The starting design is a 118-residue nanobody that sits against the strands and neighbouring loops and helices of an IrrE N-terminal-like domain-containing protein from Alphaproteobacteria. All structures and binding outcomes here are computed, and none is measured.

Target sequence: MLDENISRASIPSRPRWDRARREADKLTEPYAKPPIPVHRIAEQSGVDVIFADFGRHAQTVSGFCDFKGAKLYVNRKDNTDRQSFTIAHELGHWILHRELFIAFPDRYPVLPRISAPNKADPLEKEANHFAAHLLVPDRLLSPIRNAAVPALARAFGVSATMMGFRVRNE

Starting nanobody: QGQLVESGGGLVQPGGSLRLSCADAGDNFSDYDMAWYRQAPGKERELVARIFRFGPTNYADFVKGRFTISRDNAKSTLYLQMNSLKPEDTAMYYCAREEGPRSKYVYWGQGTRVTVSA

Folding the sequences together gives this model.
Amino acid sequence: MLDENISRASIPSRPRWDRARREADKLTEPYAKPPIPVHRIAEQSGVDVIFADFGRHAQTVSGFCDFKGAKLYVNRKDNTDRQSFTIAHELGHWILHRELFIAFPDRYPVLPRISAPNKADPLEKEANHFAAHLLVPDRLLSPIRNAAVPALARAFGVSATMMGFRVRNE
Amino acid sequence: QGQLVESGGGLVQPGGSLRLSCADAGDNFSDYDMAWYRQAPGKERELVARIFRFGPTNYADFVKGRFTISRDNAKSTLYLQMNSLKPEDTAMYYCAREEGPRSKYVYWGQGTRVTVSA
Repeated sequence: MLDENISRASIPSRPRWDRARREADKLTEPYAKPPIPVHRIAEQSGVDVIFADFGRHAQTVSGFCDFKGAKLYVNRKDNTDRQSFTIAHELGHWILHRELFIAFPDRYPVLPRISAPNKADPLEKEANHFAAHLLVPDRLLSPIRNAAVPALARAFGVSATMMGFRVRNE
Repeated sequence: QGQLVESGGGLVQPGGSLRLSCADAGDNFSDYDMAWYRQAPGKERELVARIFRFGPTNYADFVKGRFTISRDNAKSTLYLQMNSLKPEDTAMYYCAREEGPRSKYVYWGQGTRVTVSA
């Protein structure tokens, strides 16, 4: 439980879906066609993307962000689509949650978060929503929305599963 | 900032092993990414291995599988376990303390010599 005296750094009780989408849209605006260069966007946003070995955590951890060090670690053994999603997801935390994570390091420590993912967490849902819209912006999807999901997935460089959710959930 | 002091170099036969150490006399060892570089005569200094402050590692293609980088934050010491050494591993080996985006701020040790020959 957080210190109750910290009122300006409030933790959202529900995902801020529109904010996550709008921040992703700002970053993709300069790009006219898929795939979105998520690695380049991350670095232009001030975070250094590091493809690295995770040792004994390699089977369970896809990536994480060191907010104070401005480094985004990606498991180098993951395939390209998974790595792109990891970059997009962690960039979501960098854009949306950096201030919160720095303000409450006891609640959001880097190492325990690596080992205990919580999919119900509103912050994780925001990062996932950000990632989906960053990798597959509405503006680029809408003109070709009628294409088959596998073809869309290839065009945007994402998994067919992620693209299926993206098309259904807009 | 504190000095970096490498040790453990020496003469070894092909196929042998060495363990390099780098003692960091400065404060806050655990806040830094640490790396080993090497430089053979007439060649550019090249990365051998890096260990980031939270544990992830990188290895150069030529050393992966033979060398293992590790750190002991309690002892403020960086290690490089070098196995299956080859003559082409002959070089000065440098400890580096790195900080900032893209490892912009680097502090170098003085180096320790590794010679691999029959």

Numbering runs sequentially along each chain, without an antibody scheme. The nanobody's CDR2 lies along target residues Ile50 to Phe54 and covers target Phe64 and Tyr73. CDR1 reaches target Lys71, and CDR3 meets target Glu43 and Asp48. Each trial mutates the best design so far.

The first trial combines D33N in CDR1 with T57Q in CDR2. Asp33 forms a salt bridge with target Lys71, and Thr57 shares a backbone hydrogen bond with target Asp53. Should both be adopted, the target is predicted to be held far more weakly. No reliable pose emerges. Losing the charge pair is a plausible cause, but the two mutations cannot be separated.

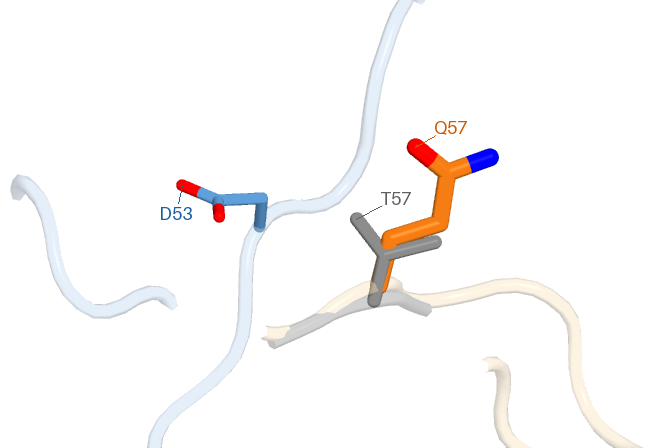
T57Q overlaid on the earlier pose beside target Asp53, with the old side chain gray, the new one orange and the target blue. In every panel, a dashed line is a polar contact in that particular model; the text follows the consensus of the predictions, so the two can differ.

Next, N58D alters a CDR2 asparagine that hydrogen-bonds to the backbone of target Phe51. This binder is expected to engage far less tightly than the starting design. Its placement is uncertain, though aspartate lacks the amide donor that a backbone carbonyl would need.

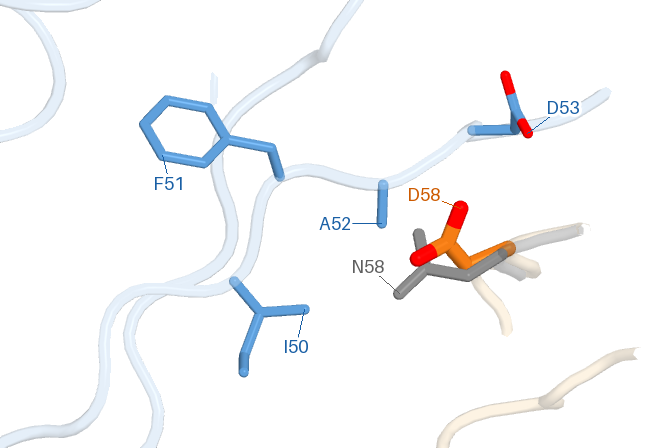
N58D overlaid on the earlier pose, beside target Ile50 to Asp53.

P101R replaces a CDR3 proline that only grazes target Asp48. Predicted binding improves, and the mutation is carried forward. Arg101 forms salt bridges with target Glu43 and Asp48, hydrogen-bonds to the backbone of Gly46, and lies along Gly46, Val47 and Asp48. A long, positive side chain appears well suited to this acidic patch with exposed backbone.

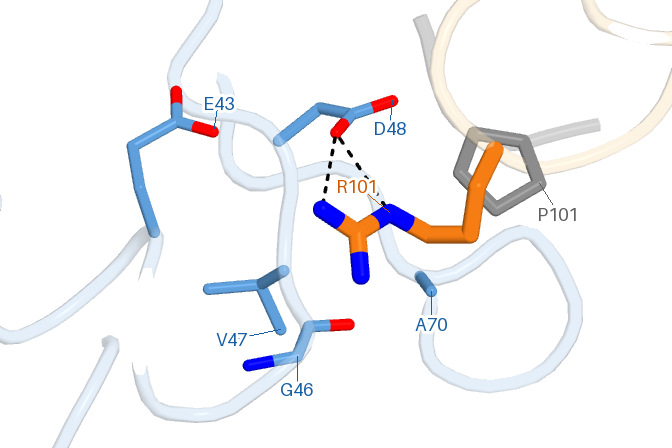
P101R with target Glu43, Gly46, Val47 and Asp48.

R53G removes the CDR2 arginine that pairs with target Asp66. The complex is predicted to be far looser than with the best design so far. The binder cannot be placed with confidence, perhaps because glycine both forfeits the salt bridge and makes the loop more flexible.

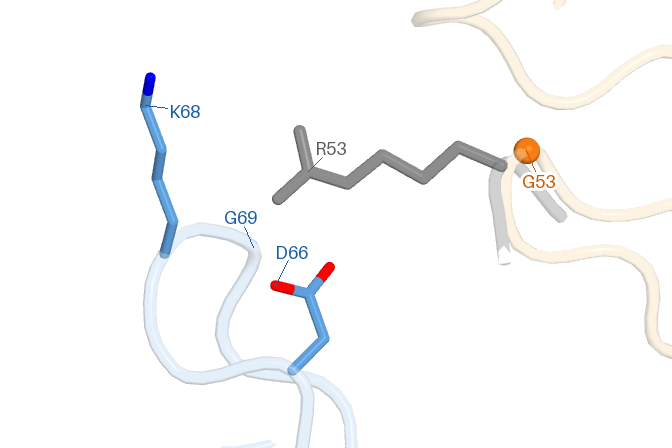
R53G with target Asp66, Lys68 and Gly69.

N58D is then tried on the Arg101 design, again replacing the amide that bonds to the backbone of target Phe51. The variant is predicted to bind less strongly. Asp58 finds a salt bridge with target Arg76 but loses the backbone bond, and the new charge pair apparently does not repay that loss.

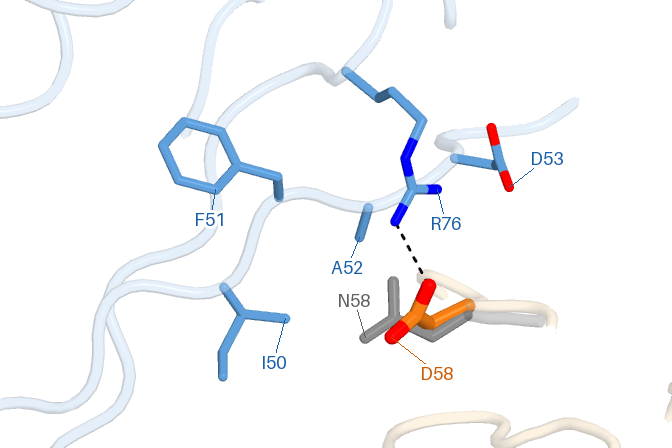
N58D with target Ile50 to Asp53 and Arg76.

R101I and Y105S change CDR3 together. Arg101 bridges target Glu43 and Asp48, whereas Tyr105 has no lasting contact with the target. With both adopted, the modelled hold on the target is far weaker. No dependable pose results. Isoleucine cannot make arginine's polar contacts, although Tyr105 might also matter by supporting the loop.

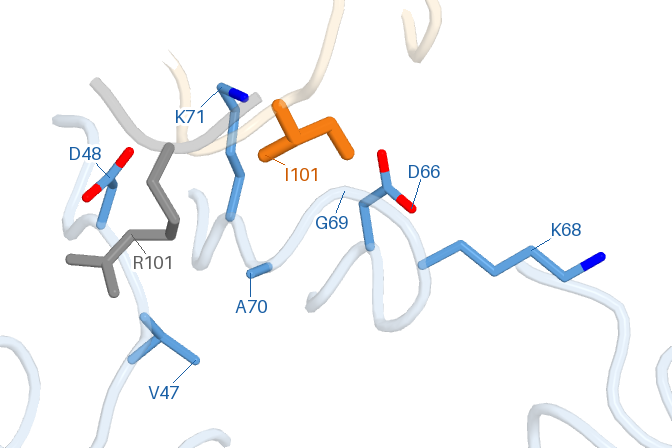
R101I overlaid on the earlier pose, near target Val47, Asp48 and Lys68 to Lys71.

R53Q and T57R alter the CDR2 residues that pair with target Asp66 and the backbone of target Asp53, respectively. The binder bearing them is expected to engage less tightly than the best design so far. Gln53 scarcely reaches Asp66, while Arg57 keeps the backbone bond. Binder Phe52 and Gly100 lose contacts with target Lys71, binder Asn58 trades its hydrogen bond for packing against target Ala52, and binder Arg102 gains a salt bridge with target Asp48. The missing charge at position 53 would fit the R53G result, but neither mutation is isolated here.

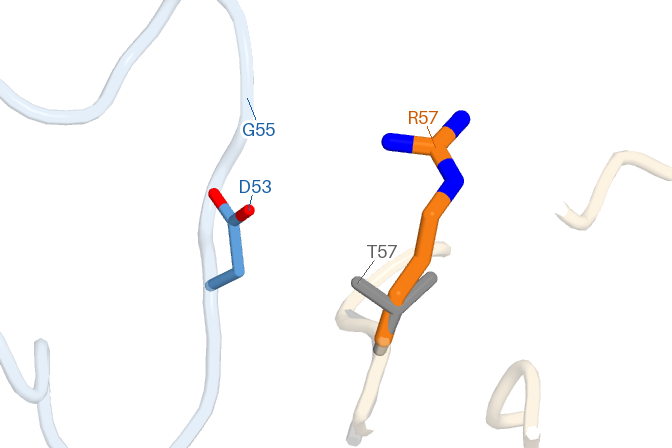
T57R with target Asp53 and Gly55.

The next trial pairs F54V with R102K. Binder Phe54, in CDR2, rests against target Phe64, Asp66 and Val110, while Arg102, in CDR3, makes a salt bridge to target Glu43 and a backbone hydrogen bond to Asp48. The prediction is improved binding, and both mutations are kept. Val54 touches target Tyr73 instead of Val110, Lys102 preserves both of arginine's contacts, and binder Gly100 loses its bond to target Lys71. Valine may fit the aromatic surface more snugly, but the contacts do not reveal which mutation helps.

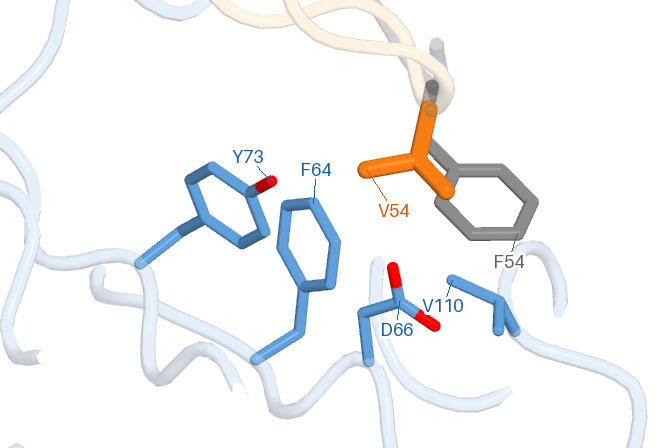
F54V with target Phe64, Asp66, Tyr73 and Val110.

R101P and K102R restore the original CDR3, replacing two residues that each engage target Glu43 and Asp48. The computed complex is far looser than with the best design so far. Pro101 only brushes Asp48, and Arg102 keeps just its backbone bond to that residue. Neither position now forms a salt bridge, which probably explains the large loss.

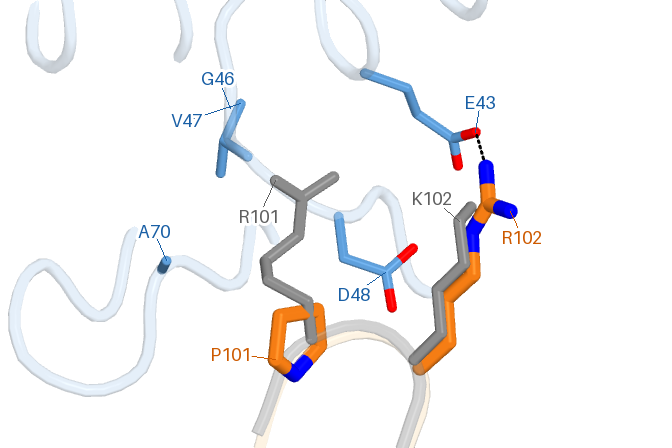
R101P and K102R with target Glu43, Gly46, Val47 and Asp48.

K102P replaces the lysine that pairs with target Glu43 and bonds through its backbone to Asp48. This variant is predicted to bind less strongly. Pro102 makes only slight contact with Asp48, and neighbouring Arg101 loses its Glu43 salt bridge and its packing against target Val47. Proline has neither a charge nor a backbone amide hydrogen, and may also displace its neighbour.

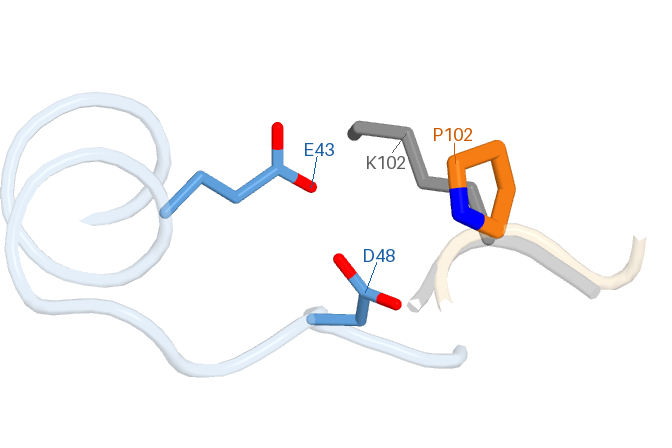
K102P with target Glu43 and Asp48.

R101P alone removes the arginine spanning target Glu43 and Gly46 to Asp48. Should it be adopted, the target is expected to be held more weakly. Proline again merely grazes Asp48, which supports a direct role for arginine. The loss is smaller than when K102R accompanies it, suggesting that lysine is preferable at 102, at least beside Pro101.

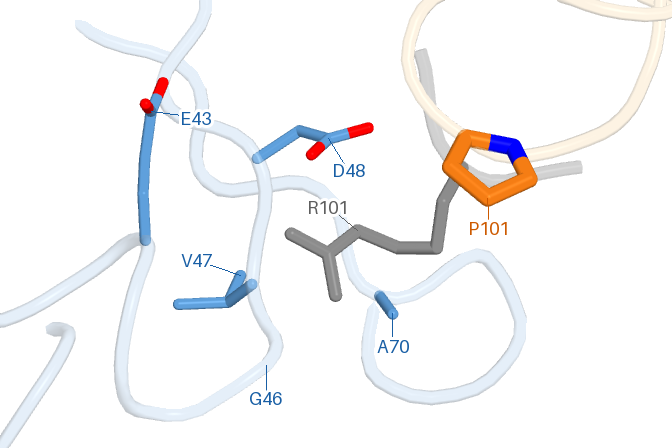
R101P with target Glu43, Gly46, Val47 and Asp48.

R101Y puts an aromatic ring in place of the same arginine and its salt bridges. In the prediction, this binder engages less tightly than the best design so far. Tyr101 hydrogen-bonds to target Glu43 and leans on Asp48, while binder Lys102 loses its backbone bond to Asp48. Reach and hydrogen bonding seem insufficient here without positive charge.

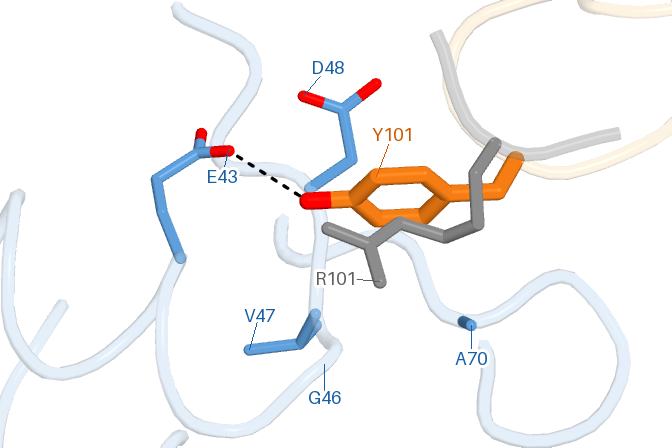
R101Y with target Glu43, Gly46, Val47 and Asp48.

D33E lengthens the CDR1 acid that pairs with target Lys71. Computed binding is weakened. Glu33 touches the lysine without forming a salt bridge, and binder Arg101 loses its bond to the backbone of target Gly46. The extra methylene probably carries the carboxylate out of position.

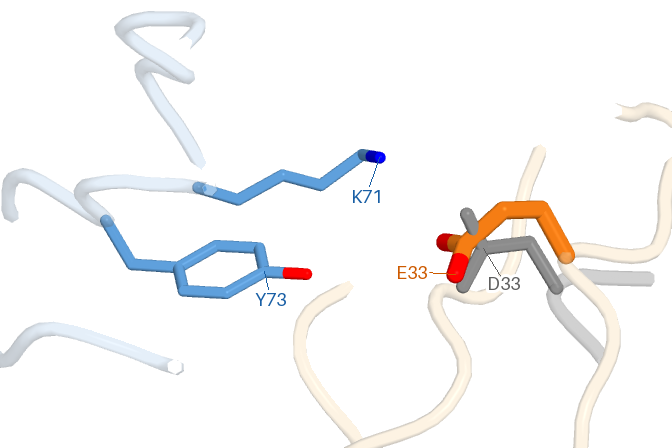
D33E with target Lys71 and Tyr73.

T57A trims the CDR2 threonine whose backbone bonds to target Asp53. The modelled complex is looser than with the best design so far. That bond survives, but binder Asn58 loses its own to target Phe51. A side chain larger than alanine may help keep this stretch aligned with the target strand.

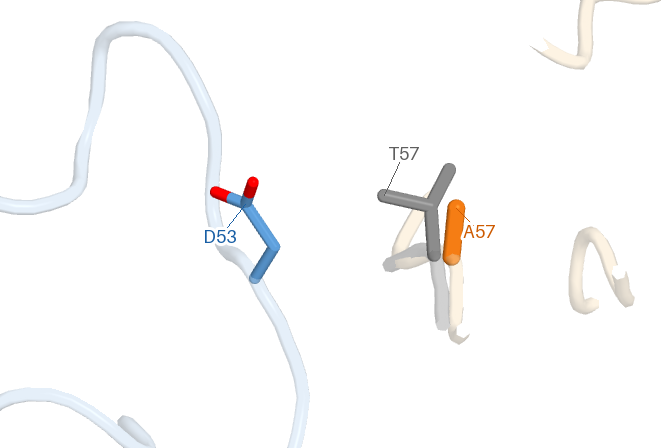
T57A with target Asp53.

F52V shrinks the CDR2 phenylalanine seated against target Ile50, Lys71 and Tyr73. The variant is predicted to bind far less strongly. It has no trustworthy pose, and valine is probably too short to span the surface that the ring covers.

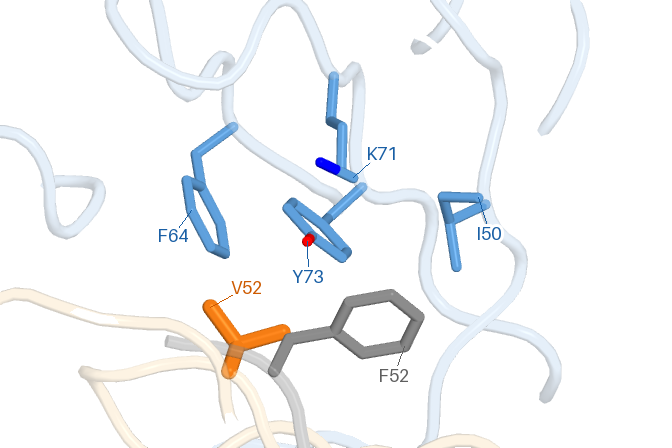
F52V with target Ile50, Phe64, Lys71 and Tyr73.

T57Y enlarges the threonine that shares a backbone bond with target Asp53. With this mutation, the target is predicted to be held more tightly, and it is carried forward. Tyr57 retains the bond and also packs against target Asp53 and Gly55. The ring appears to add contact surface without disturbing the backbone pairing.

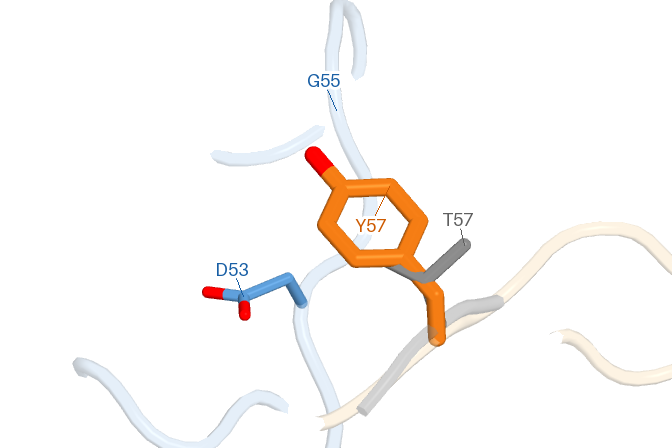
T57Y with target Asp53 and Gly55.

P56R replaces the CDR2 proline nestled among target Phe54, Phe64 and Tyr73. This binder is expected to engage far less tightly than the best design so far. Its position on the target is unresolved. A long, charged side chain probably fits poorly in this aromatic cluster, and the loop also loses proline's rigidity.

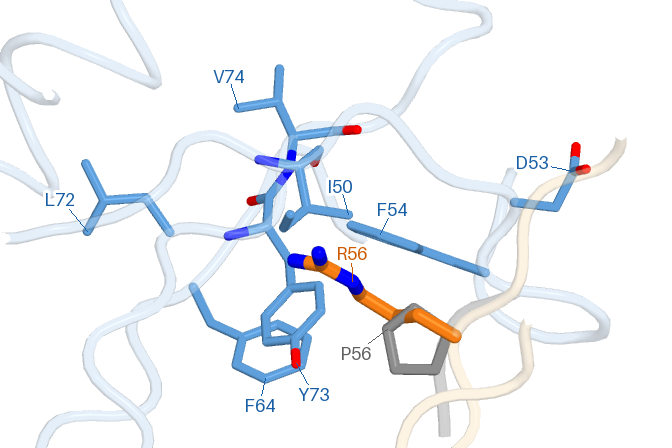
P56R overlaid on the earlier pose, among target Phe54, Phe64 and Tyr73.

The best design overall carries F54V, T57Y, P101R and R102K. It is predicted to bind far better than the starting design, and its interface is modelled with confidence.

Final nanobody: QGQLVESGGGLVQPGGSLRLSCADAGDNFSDYDMAWYRQAPGKERELVARIFRVGPYNYADFVKGRFTISRDNAKSTLYLQMNSLKPEDTAMYYCAREEGRKSKYVYWGQGTRVTVSA

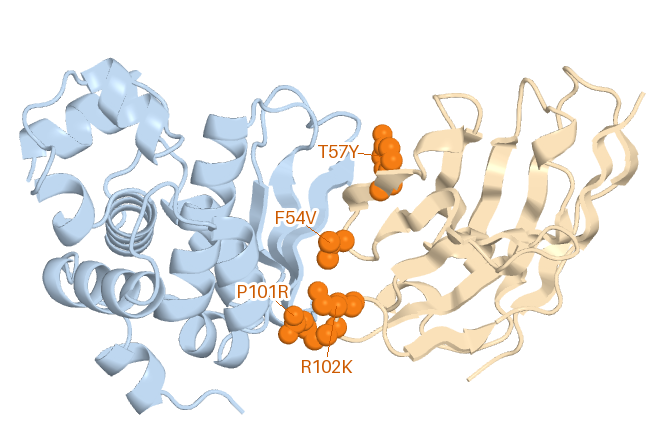
The whole final complex, with the target pale blue, the binder pale orange and the side chains that differ from the start as orange spheres.

The predictions favor a binder whose CDR2 covers the target's aromatic surface with a large ring at 52 and a compact proline at 56, with valine accommodated at 54. Along the adjoining target strand, they favor tyrosine at 57, which adds packing to a backbone bond, and a neutral amide at 58. Around this core, charges are best matched in both sign and reach: binder Asp33 to target Lys71, binder Arg53 to target Asp66, and binder Arg101 and Lys102 to the target's Glu43 and Asp48 patch. The predictions argue against shrinking 52 or 57, placing arginine at 56 or aspartate at 58, lengthening the acid at 33, and giving up the positive side chains at 53, 101 or 102.